Binder substitutions against an SDR family NAD(P)-dependent oxidoreductase

The target was an SDR family NAD(P)-dependent oxidoreductase from Bacteria, possibly a single domain of it.

Target sequence: MALFSGITALITSGTSGIGRVTAVTFAREGGNVVISGRRQAEGEKVVAEILAAGREHGIKARFVQGDITNEASVQAAVQAAVNISGTLDFAFNNAGIELAGVSLAE

Starting binder, an 80-residue minibinder: DLITVQIRIYRKKVDVSELIKLLKRVAVEIDEDILFRIFYRDENGNLVLHQGIIDADGNVIKEDPPKPITKEEKKEYLKQ

Predicted structure:
């Protein structure tokens, strides 16, 4: 039985570090995932990891390019979550970020 | 500083303990301590913060009871 079956989360900065691990782990537990990040190719690679982790639960995953501090990017990410399950249930954000989780090169 | 994960809960019914269980797994996977900050609405509709620290072994080593958010925390919440 999946902990997060039918639940959709947005995970910002989800292409690396704690965001990526969180996205993969949430999908493994049956949750649908929208991740955001700066680079499309990195996002699509992580979506594939997320889909593989949640394959037995039939989860859905999407990458939305953008910065969560940008209102248009937030709206696009929310819309992606709505397109998946009709709602956005959780938002996971990194704040006060340690060097291991985020860099300026992102 | 600690790696911080903030979670906003938008649905009415959620078991916060399941989110903490998820974060325990994340902390072990990344081999880092995590400060979690979970924002949700209580049964009266008040916005509250549930926060604590999970160590790299997946143990909750500090956990504050849920409390109404402060002015600073509300400002942080509204940034999204």
């Amino acid at each position: 039985m999946a902990l997060f079956s039918g639940i959709t989360a947005l995970i910002t900065s989800g292409t690396s570090g704690i965001g990526r691990v969180t996205a993969v782990t949430f999908a493994r537990e049956g949750g649908n995932v929208v991740i955001s990040g700066r680079r499309q190719a990195e996002g699509e690679k992580v979506v594939a990891e997320i889909l593989a982790a949640g394959r037995e639960h039939g989860i859905k995953a999407r990458f939305v390019q953008g910065d969560i501090t940008n209102e248009a990017s937030v709206q696009a990410a929310v819309q992606a979550a709505v397109n998946i399950s009709g709602t956005l249930d959780f938002a996971f954000n990194n704040a006060g970020i340690e060097l291991a989780g985020v860099s300026l090169a992102e | 500083d600690l790696i911080t994960v903030q979670i906003r809960i938008y649905r009415k019914k959620v078991d916060v303990s399941e989110l903490i269980k998820l974060l325990k797994r994340v902390a072990v996977e990344i081999d880092e301590d995590i400060l979690f900050r979970i924002f949700y609405r209580d049964e009266n509709g008040n916005l509250v913060l549930h926060q604590g620290i999970i160590d790299a072994d997946g143990n909750v080593i500090k956990e504050d009871p849920p409390k109404p958010i402060t002015k600073e925390e509300k400002k942080e919440y509204l940034k999204q």

Every structure and every statement about binding below came from computation, not from measurement.

The first variant carried Ile7Val, in the binder's first strand. Think of it as a neutral edit for predicted binding; the starting design remained the best design so far. Ile7 had lain against the target's Phe92. Val7 touched both Phe90 and Phe92, while the pose shifted and binder Arg11 lost its contacts with target Ile7 and Phe90. A smaller nonpolar side chain probably still suited this aromatic patch.

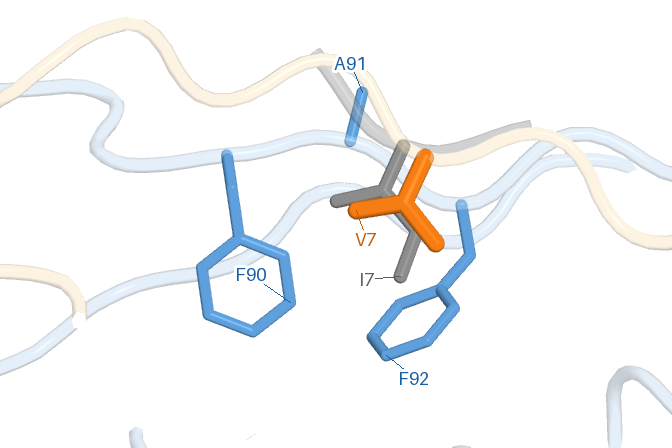
Ile7Val, with the old side chain in gray, the new one in orange and target residues Phe90, Ala91 and Phe92 in blue. The close-ups each come from a single predicted structure, whose polar contacts are dashed; the text counts only contacts that most of the models share.

The next variant joined Arg8His, in the first strand, to Arg11Leu, in the loop after it. Binding affinity following Arg8His/Arg11Leu turned out lower by prediction, so neither substitution was kept. His8 preserved the backbone hydrogen bond with target Ala91. Arg11 had formed a salt bridge with target Asp89 and touched Ile7 and Phe90; Leu11 kept only contact with Asp89, a backbone hydrogen bond to it, and a new contact with Thr87. Losing a charged partner for Asp89 may have hurt, but the pair was not separated.

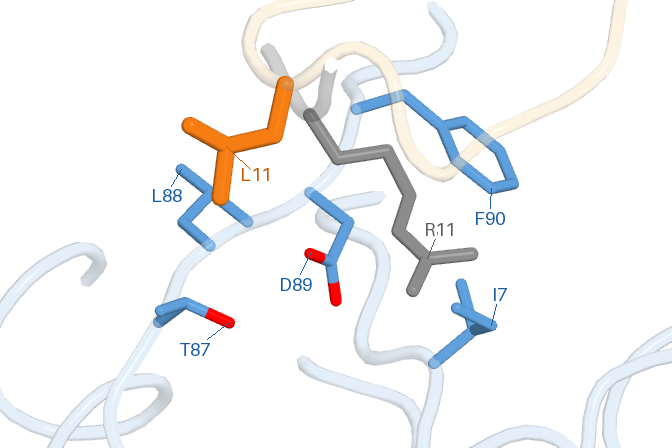
Arg11Leu, shown with target residues Ile7, Thr87, Leu88, Asp89 and Phe90.

Gln6Trp, also in the first strand, came next. With it applied to the binder, binding was predicted to stay flat, and Gln6 was retained. Before and after, residue 6 held a backbone-to-backbone hydrogen bond with target Asn93, and the large aromatic side chain added no contact of its own. Binder Arg8 gained a hydrogen bond to Asn93, without a predicted benefit. The side chain at position 6 probably matters little here.

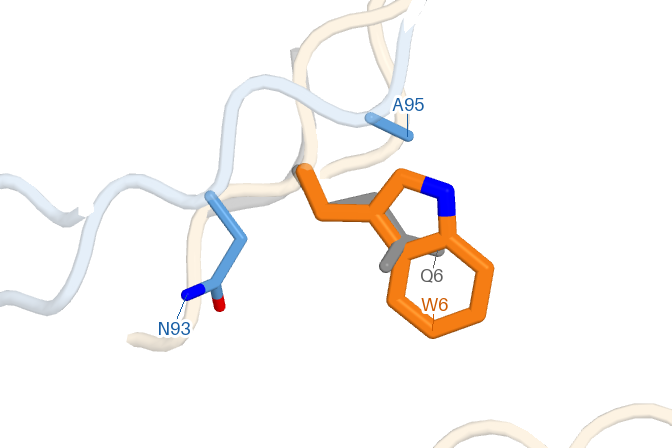
Gln6Trp, shown with target residues Asn93 and Ala95.

Tyr10Trp, in the loop, was then paired with Val26Thr, in the first helix. Think of Tyr10Trp/Val26Thr as a downgrade to predicted binding; the best design so far was unchanged. Trp10 kept Tyr10's contacts with target Leu88, Asp89, Phe90 and Ala91, and its backbone hydrogen bond with Asp89. Val26 had touched Ile18, Val21, Thr22 and Thr25, whereas Thr26 reached only Ile18. The more polar Thr may have suited this patch less well, though the variant could not isolate its effect.

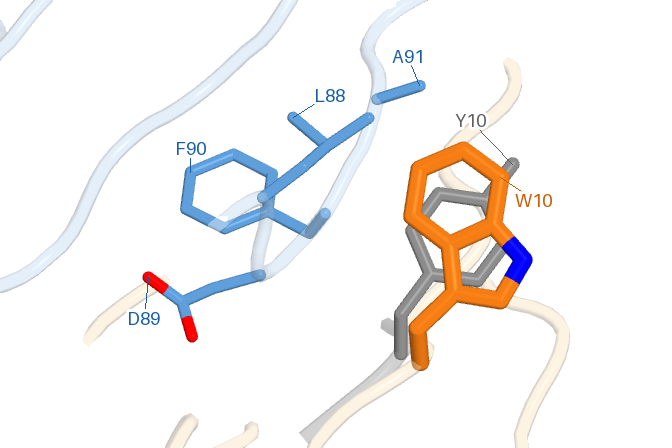
Tyr10Trp, shown with target residues Leu88, Asp89, Phe90 and Ala91.

Thr4Glu returned to the first strand. Binding affinity following it turned out essentially unchanged in the prediction, and Thr4 stayed. Both residues made a backbone-to-backbone hydrogen bond with target Ala95, and Glu4 added contact with Leu99. A charged side chain gains little from a nonpolar neighbor, which may be why the extra contact brought no advantage.

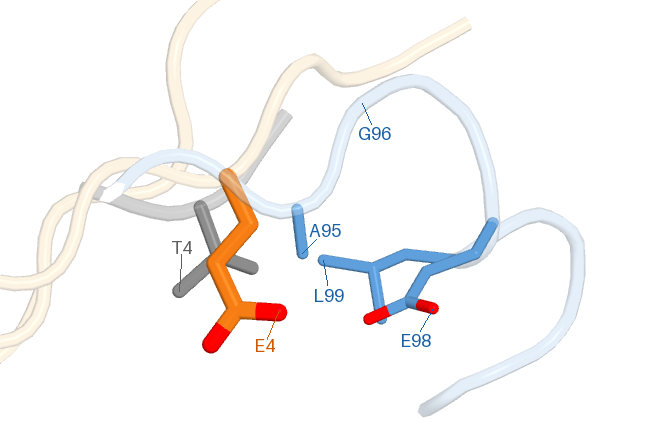
Thr4Glu, shown with target residues Ala95, Gly96, Glu98 and Leu99.

Val26Trp placed a large aromatic side chain in the first helix. With this substitution applied, binding was predicted to go down by a large margin, and Val26 was kept. Val26 had touched target Ile18, Val21, Thr22 and Thr25; Trp26 kept only the first two. Contacts elsewhere also went, including that of binder Val5 with Ile18. Trp was probably too bulky for this site.

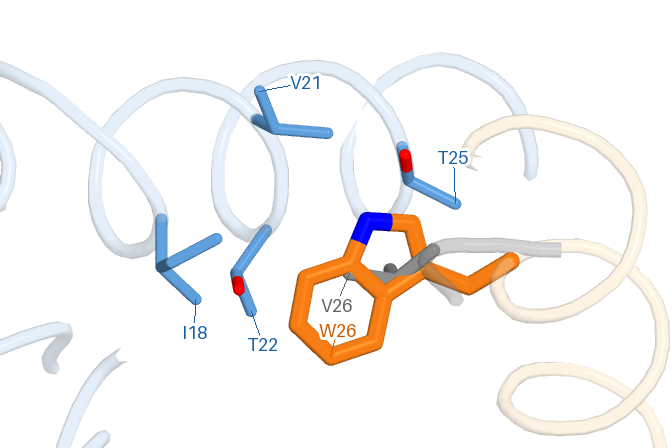
Val26Trp, shown with target residues Ile18, Val21, Thr22 and Thr25.

Ile7Glu, in the first strand, was combined with Leu22Val, in the first helix. Think of Ile7Glu/Leu22Val as a severe downgrade to predicted binding; neither was carried forward. Glu7 had no lasting contact with the target, where Ile7 had met Phe92. Val22 still touched Phe4 and Thr25 but lost Phe26 and Phe92, and the binder took a different pose. A charge facing an aromatic patch is a likely contributor, though the two effects remained entangled.

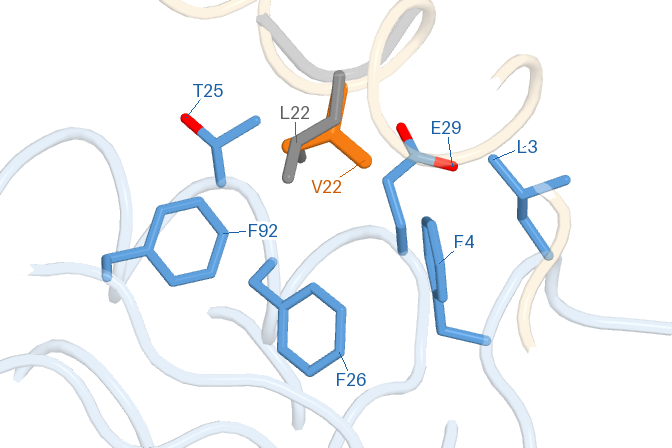
Leu22Val, shown with target residues Leu3, Phe4, Thr25, Phe26, Glu29 and Phe92.

Leu22Met tested the same helix position alone. Binding affinity following it turned out about the same by prediction, leaving Leu22 in place. Met22 kept contact with target Phe4, Thr25 and Phe92 but not Phe26, and binder Val26 lost Thr22. Met is also nonpolar and of similar size, which probably explains the small effect.

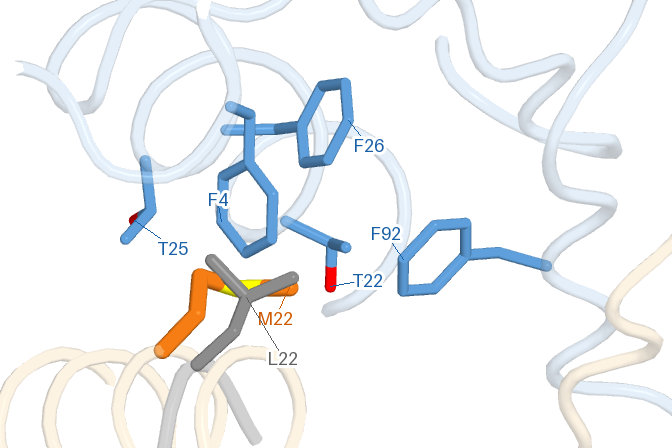
Leu22Met, shown with target residues Phe4, Thr22, Thr25, Phe26 and Phe92.

Arg11Thr changed the loop residue facing target Asp89. With it applied to the binder, binding was predicted to go up, and this variant became the best design so far. The salt bridge with Asp89 disappeared, along with contacts to Ile7 and Phe90. In exchange, Thr11 made a side-chain hydrogen bond to Asp89 and a backbone-to-backbone one. A small polar residue may therefore serve this acidic neighbor without a full charge. Binder Val5 and Ile7 also gained contacts with Phe92 and Phe90, respectively, so the benefit may not be purely local.

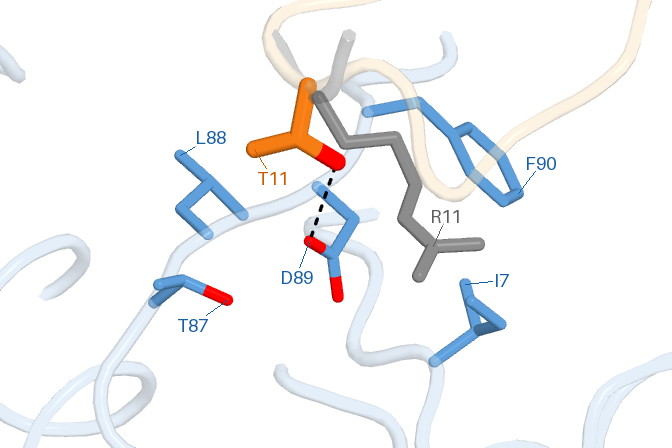
Arg11Thr, shown with target residues Ile7, Thr87, Leu88, Asp89 and Phe90.

With Thr11 in place, Tyr10Phe removed a hydroxyl from the neighboring loop residue. Think of it as a neutral edit for predicted binding; Tyr10 was retained. Phe10 kept every contact with target Leu88, Asp89, Phe90 and Ala91, as well as the backbone hydrogen bond with Asp89. The aromatic ring probably mattered more than the hydroxyl.

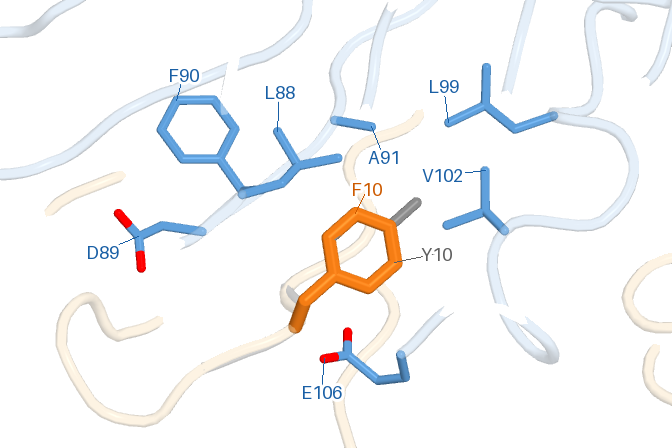
Tyr10Phe, shown with target residues Leu88, Asp89, Phe90, Ala91, Leu99, Val102 and Glu106.

Glu18Gln and Arg25Met, both in the first helix, were introduced together. Binding affinity following Glu18Gln/Arg25Met turned out higher in the prediction, and both joined Arg11Thr in the best design so far. Glu18 had touched target Leu3 and Phe4; Gln18 kept Phe4 and gained a side-chain hydrogen bond to the backbone of Leu3. Arg25 had paired with target Glu29, while Met25 gave up that salt bridge and rested against Thr25 and Glu29. Uncharged side chains seemed adequate at both sites, but the gain could not be assigned to either one.

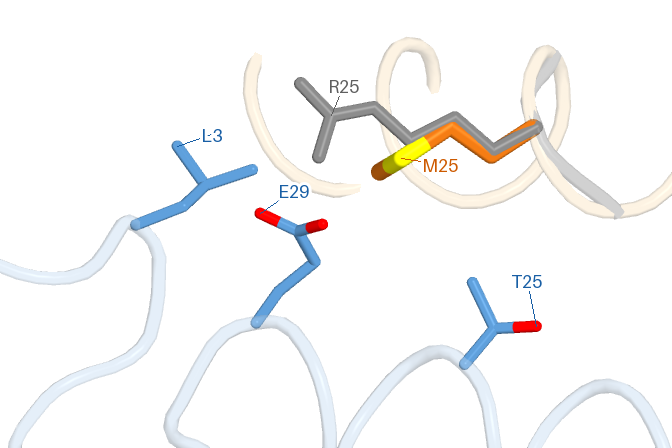
Arg25Met, shown with target residues Leu3, Thr25 and Glu29.

Val26Gln revisited the middle of the first helix. With it applied, binding was predicted to go down, so Val26 stayed. Val26 now touched target Ile18, Thr22 and Thr25; Gln26 replaced those contacts with a hydrogen bond to Thr22. That polar contact probably did not repay the lost nonpolar packing, even though binder Glu29 gained a hydrogen bond to Thr25 and a salt bridge with Arg28.

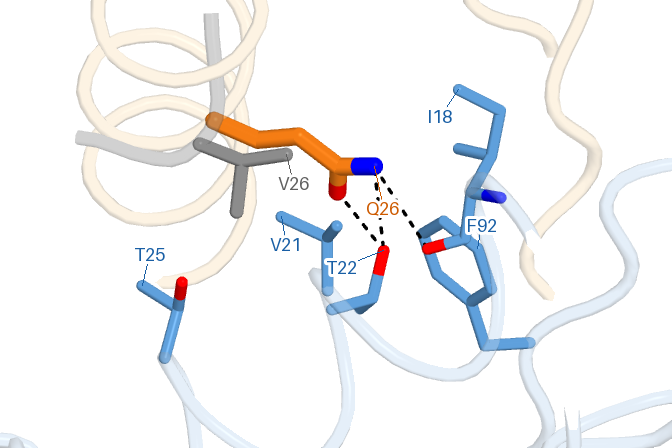
Val26Gln, shown with target residues Ile18, Val21, Thr22, Thr25 and Phe92.

Ile30Val, near the end of the first helix, was paired with Lys79Arg, in the second helix. Think of Ile30Val/Lys79Arg as a neutral change for predicted binding; neither was adopted. Val30 kept contact with target Val21 but lost Ile18. Lys79 had only grazed Glu98, and Arg79 made no lasting contact. Both substitutions preserved the general character of the side chain, consistent with the small combined effect.

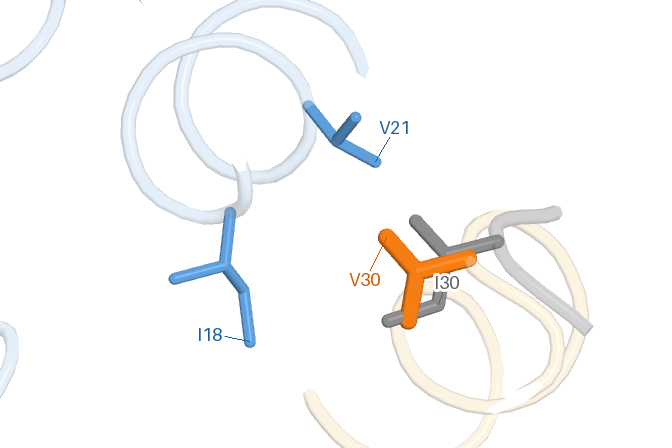
Ile30Val, shown with target residues Ile18 and Val21.

Arg8Glu reversed a charge in the first strand. Binding affinity following it turned out higher by prediction, and Glu8 joined Thr11, Gln18 and Met25 in the best design so far. The backbone-to-backbone hydrogen bond with target Ala91 survived, and Glu8 added a hydrogen bond to Asn93. The backbones of binder Thr4 and Gln6 also gained hydrogen bonds to Asn94. Polar pairing with Asn93 may have helped, but Arg8 had made a similar bond in the Gln6Trp variant without benefit, so the contacts explained the gain only in part.

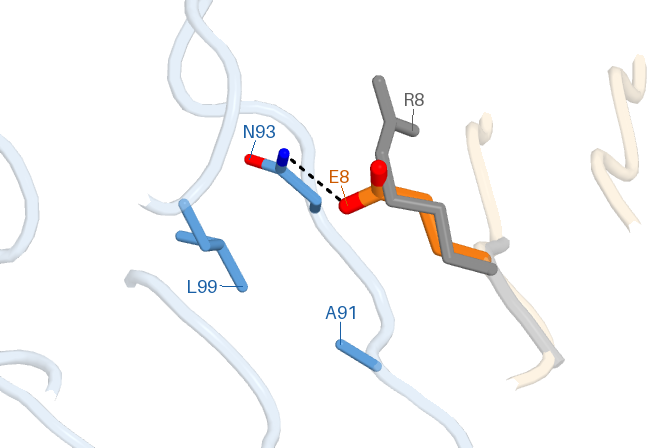
Arg8Glu, shown with target residues Ala91, Asn93 and Leu99.

Ile3Val trimmed a residue near the start of the first strand. With it applied to the binder, binding was predicted to stay flat, and Ile3 remained. Both side chains touched target Ile18, although binder Ile34 lost its own contact there. A slightly smaller nonpolar residue probably met the same need.

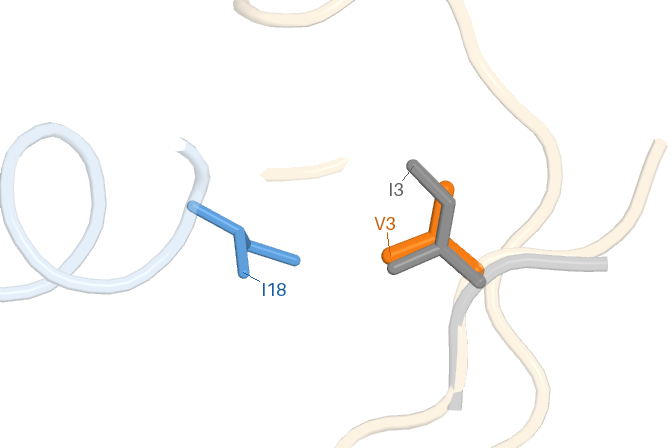
Ile3Val, shown with target residue Ile18.

Leu19Asn and Leu22Trp together altered the nonpolar face of the first helix. Think of Leu19Asn/Leu22Trp as a severe downgrade to predicted binding; both were left out. Leu19 had touched target Phe90, and Leu22 had touched Phe4, Thr25 and Phe26. The model could not place the variant reliably, so its new contacts could not be read. A polar Asn and a bulky Trp were both plausible causes, and their shares were unknown.

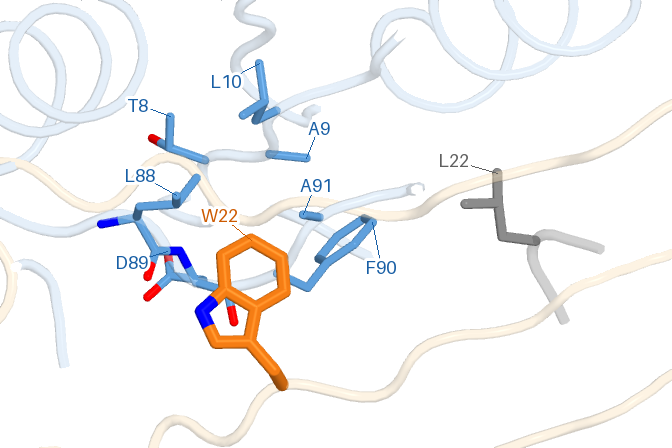
Leu22Trp laid onto the earlier design's pose, shown with target residues Thr8, Ala9, Leu10, Leu88, Asp89, Phe90 and Ala91.

The best design overall therefore carried Arg8Glu/Arg11Thr/Glu18Gln/Arg25Met, and its binding was predicted to be far better than that of the starting design.

Final binder: DLITVQIEIYTKKVDVSQLIKLLKMVAVEIDEDILFRIFYRDENGNLVLHQGIIDADGNVIKEDPPKPITKEEKKEYLKQ

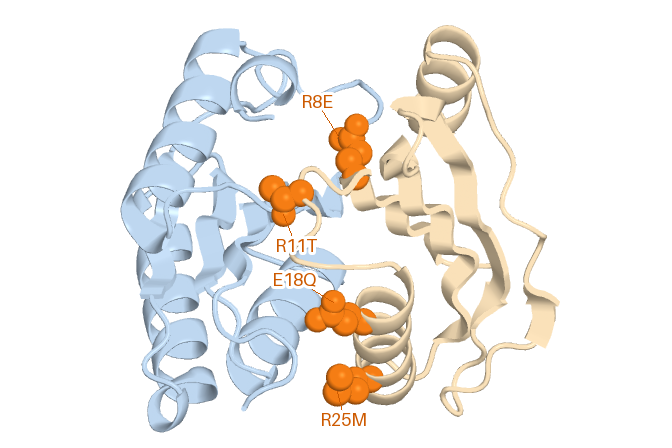
The whole final complex, with the target in pale blue, the binder in pale orange and the side chains that differ from the start as orange spheres.

Taken together, the predictions favored a binder whose first strand runs along target residues 90 to 95, held largely by backbone hydrogen bonds. Within that strand, positions 3 and 7 favored nonpolar side chains, with Ile and Val about equal; Glu at 7 appeared only in a poor pair and is best avoided with some doubt. Position 6 tolerated Trp, and position 4 tolerated Glu. Position 8 favored Glu over Arg.

In the loop, position 10 favored an aromatic residue facing Leu88 to Ala91: Tyr and Phe were equivalent, while Trp was never tested alone. Position 11 favored small, polar Thr beside Asp89; Leu there was tested only alongside another change.

In the first helix, position 26 favored compact, nonpolar Val against Ile18, Thr22 and Thr25. Trp and Gln each weakened predicted binding alone, and Thr did so in a pair. Position 22 favored Leu or Met near Phe4 and Thr25; Val and Trp fell within poor pairs. Leu19 is worth keeping against Phe90, with the same caution about Asn. Gln18 and Met25 were favored as a pair, and Val30 seemed tolerated. The broad lesson is to keep nonpolar side chains of fitting size against the nonpolar surface, place polar ones near Asp89 and Asn93, and not assume that a salt bridge outperforms an uncharged contact.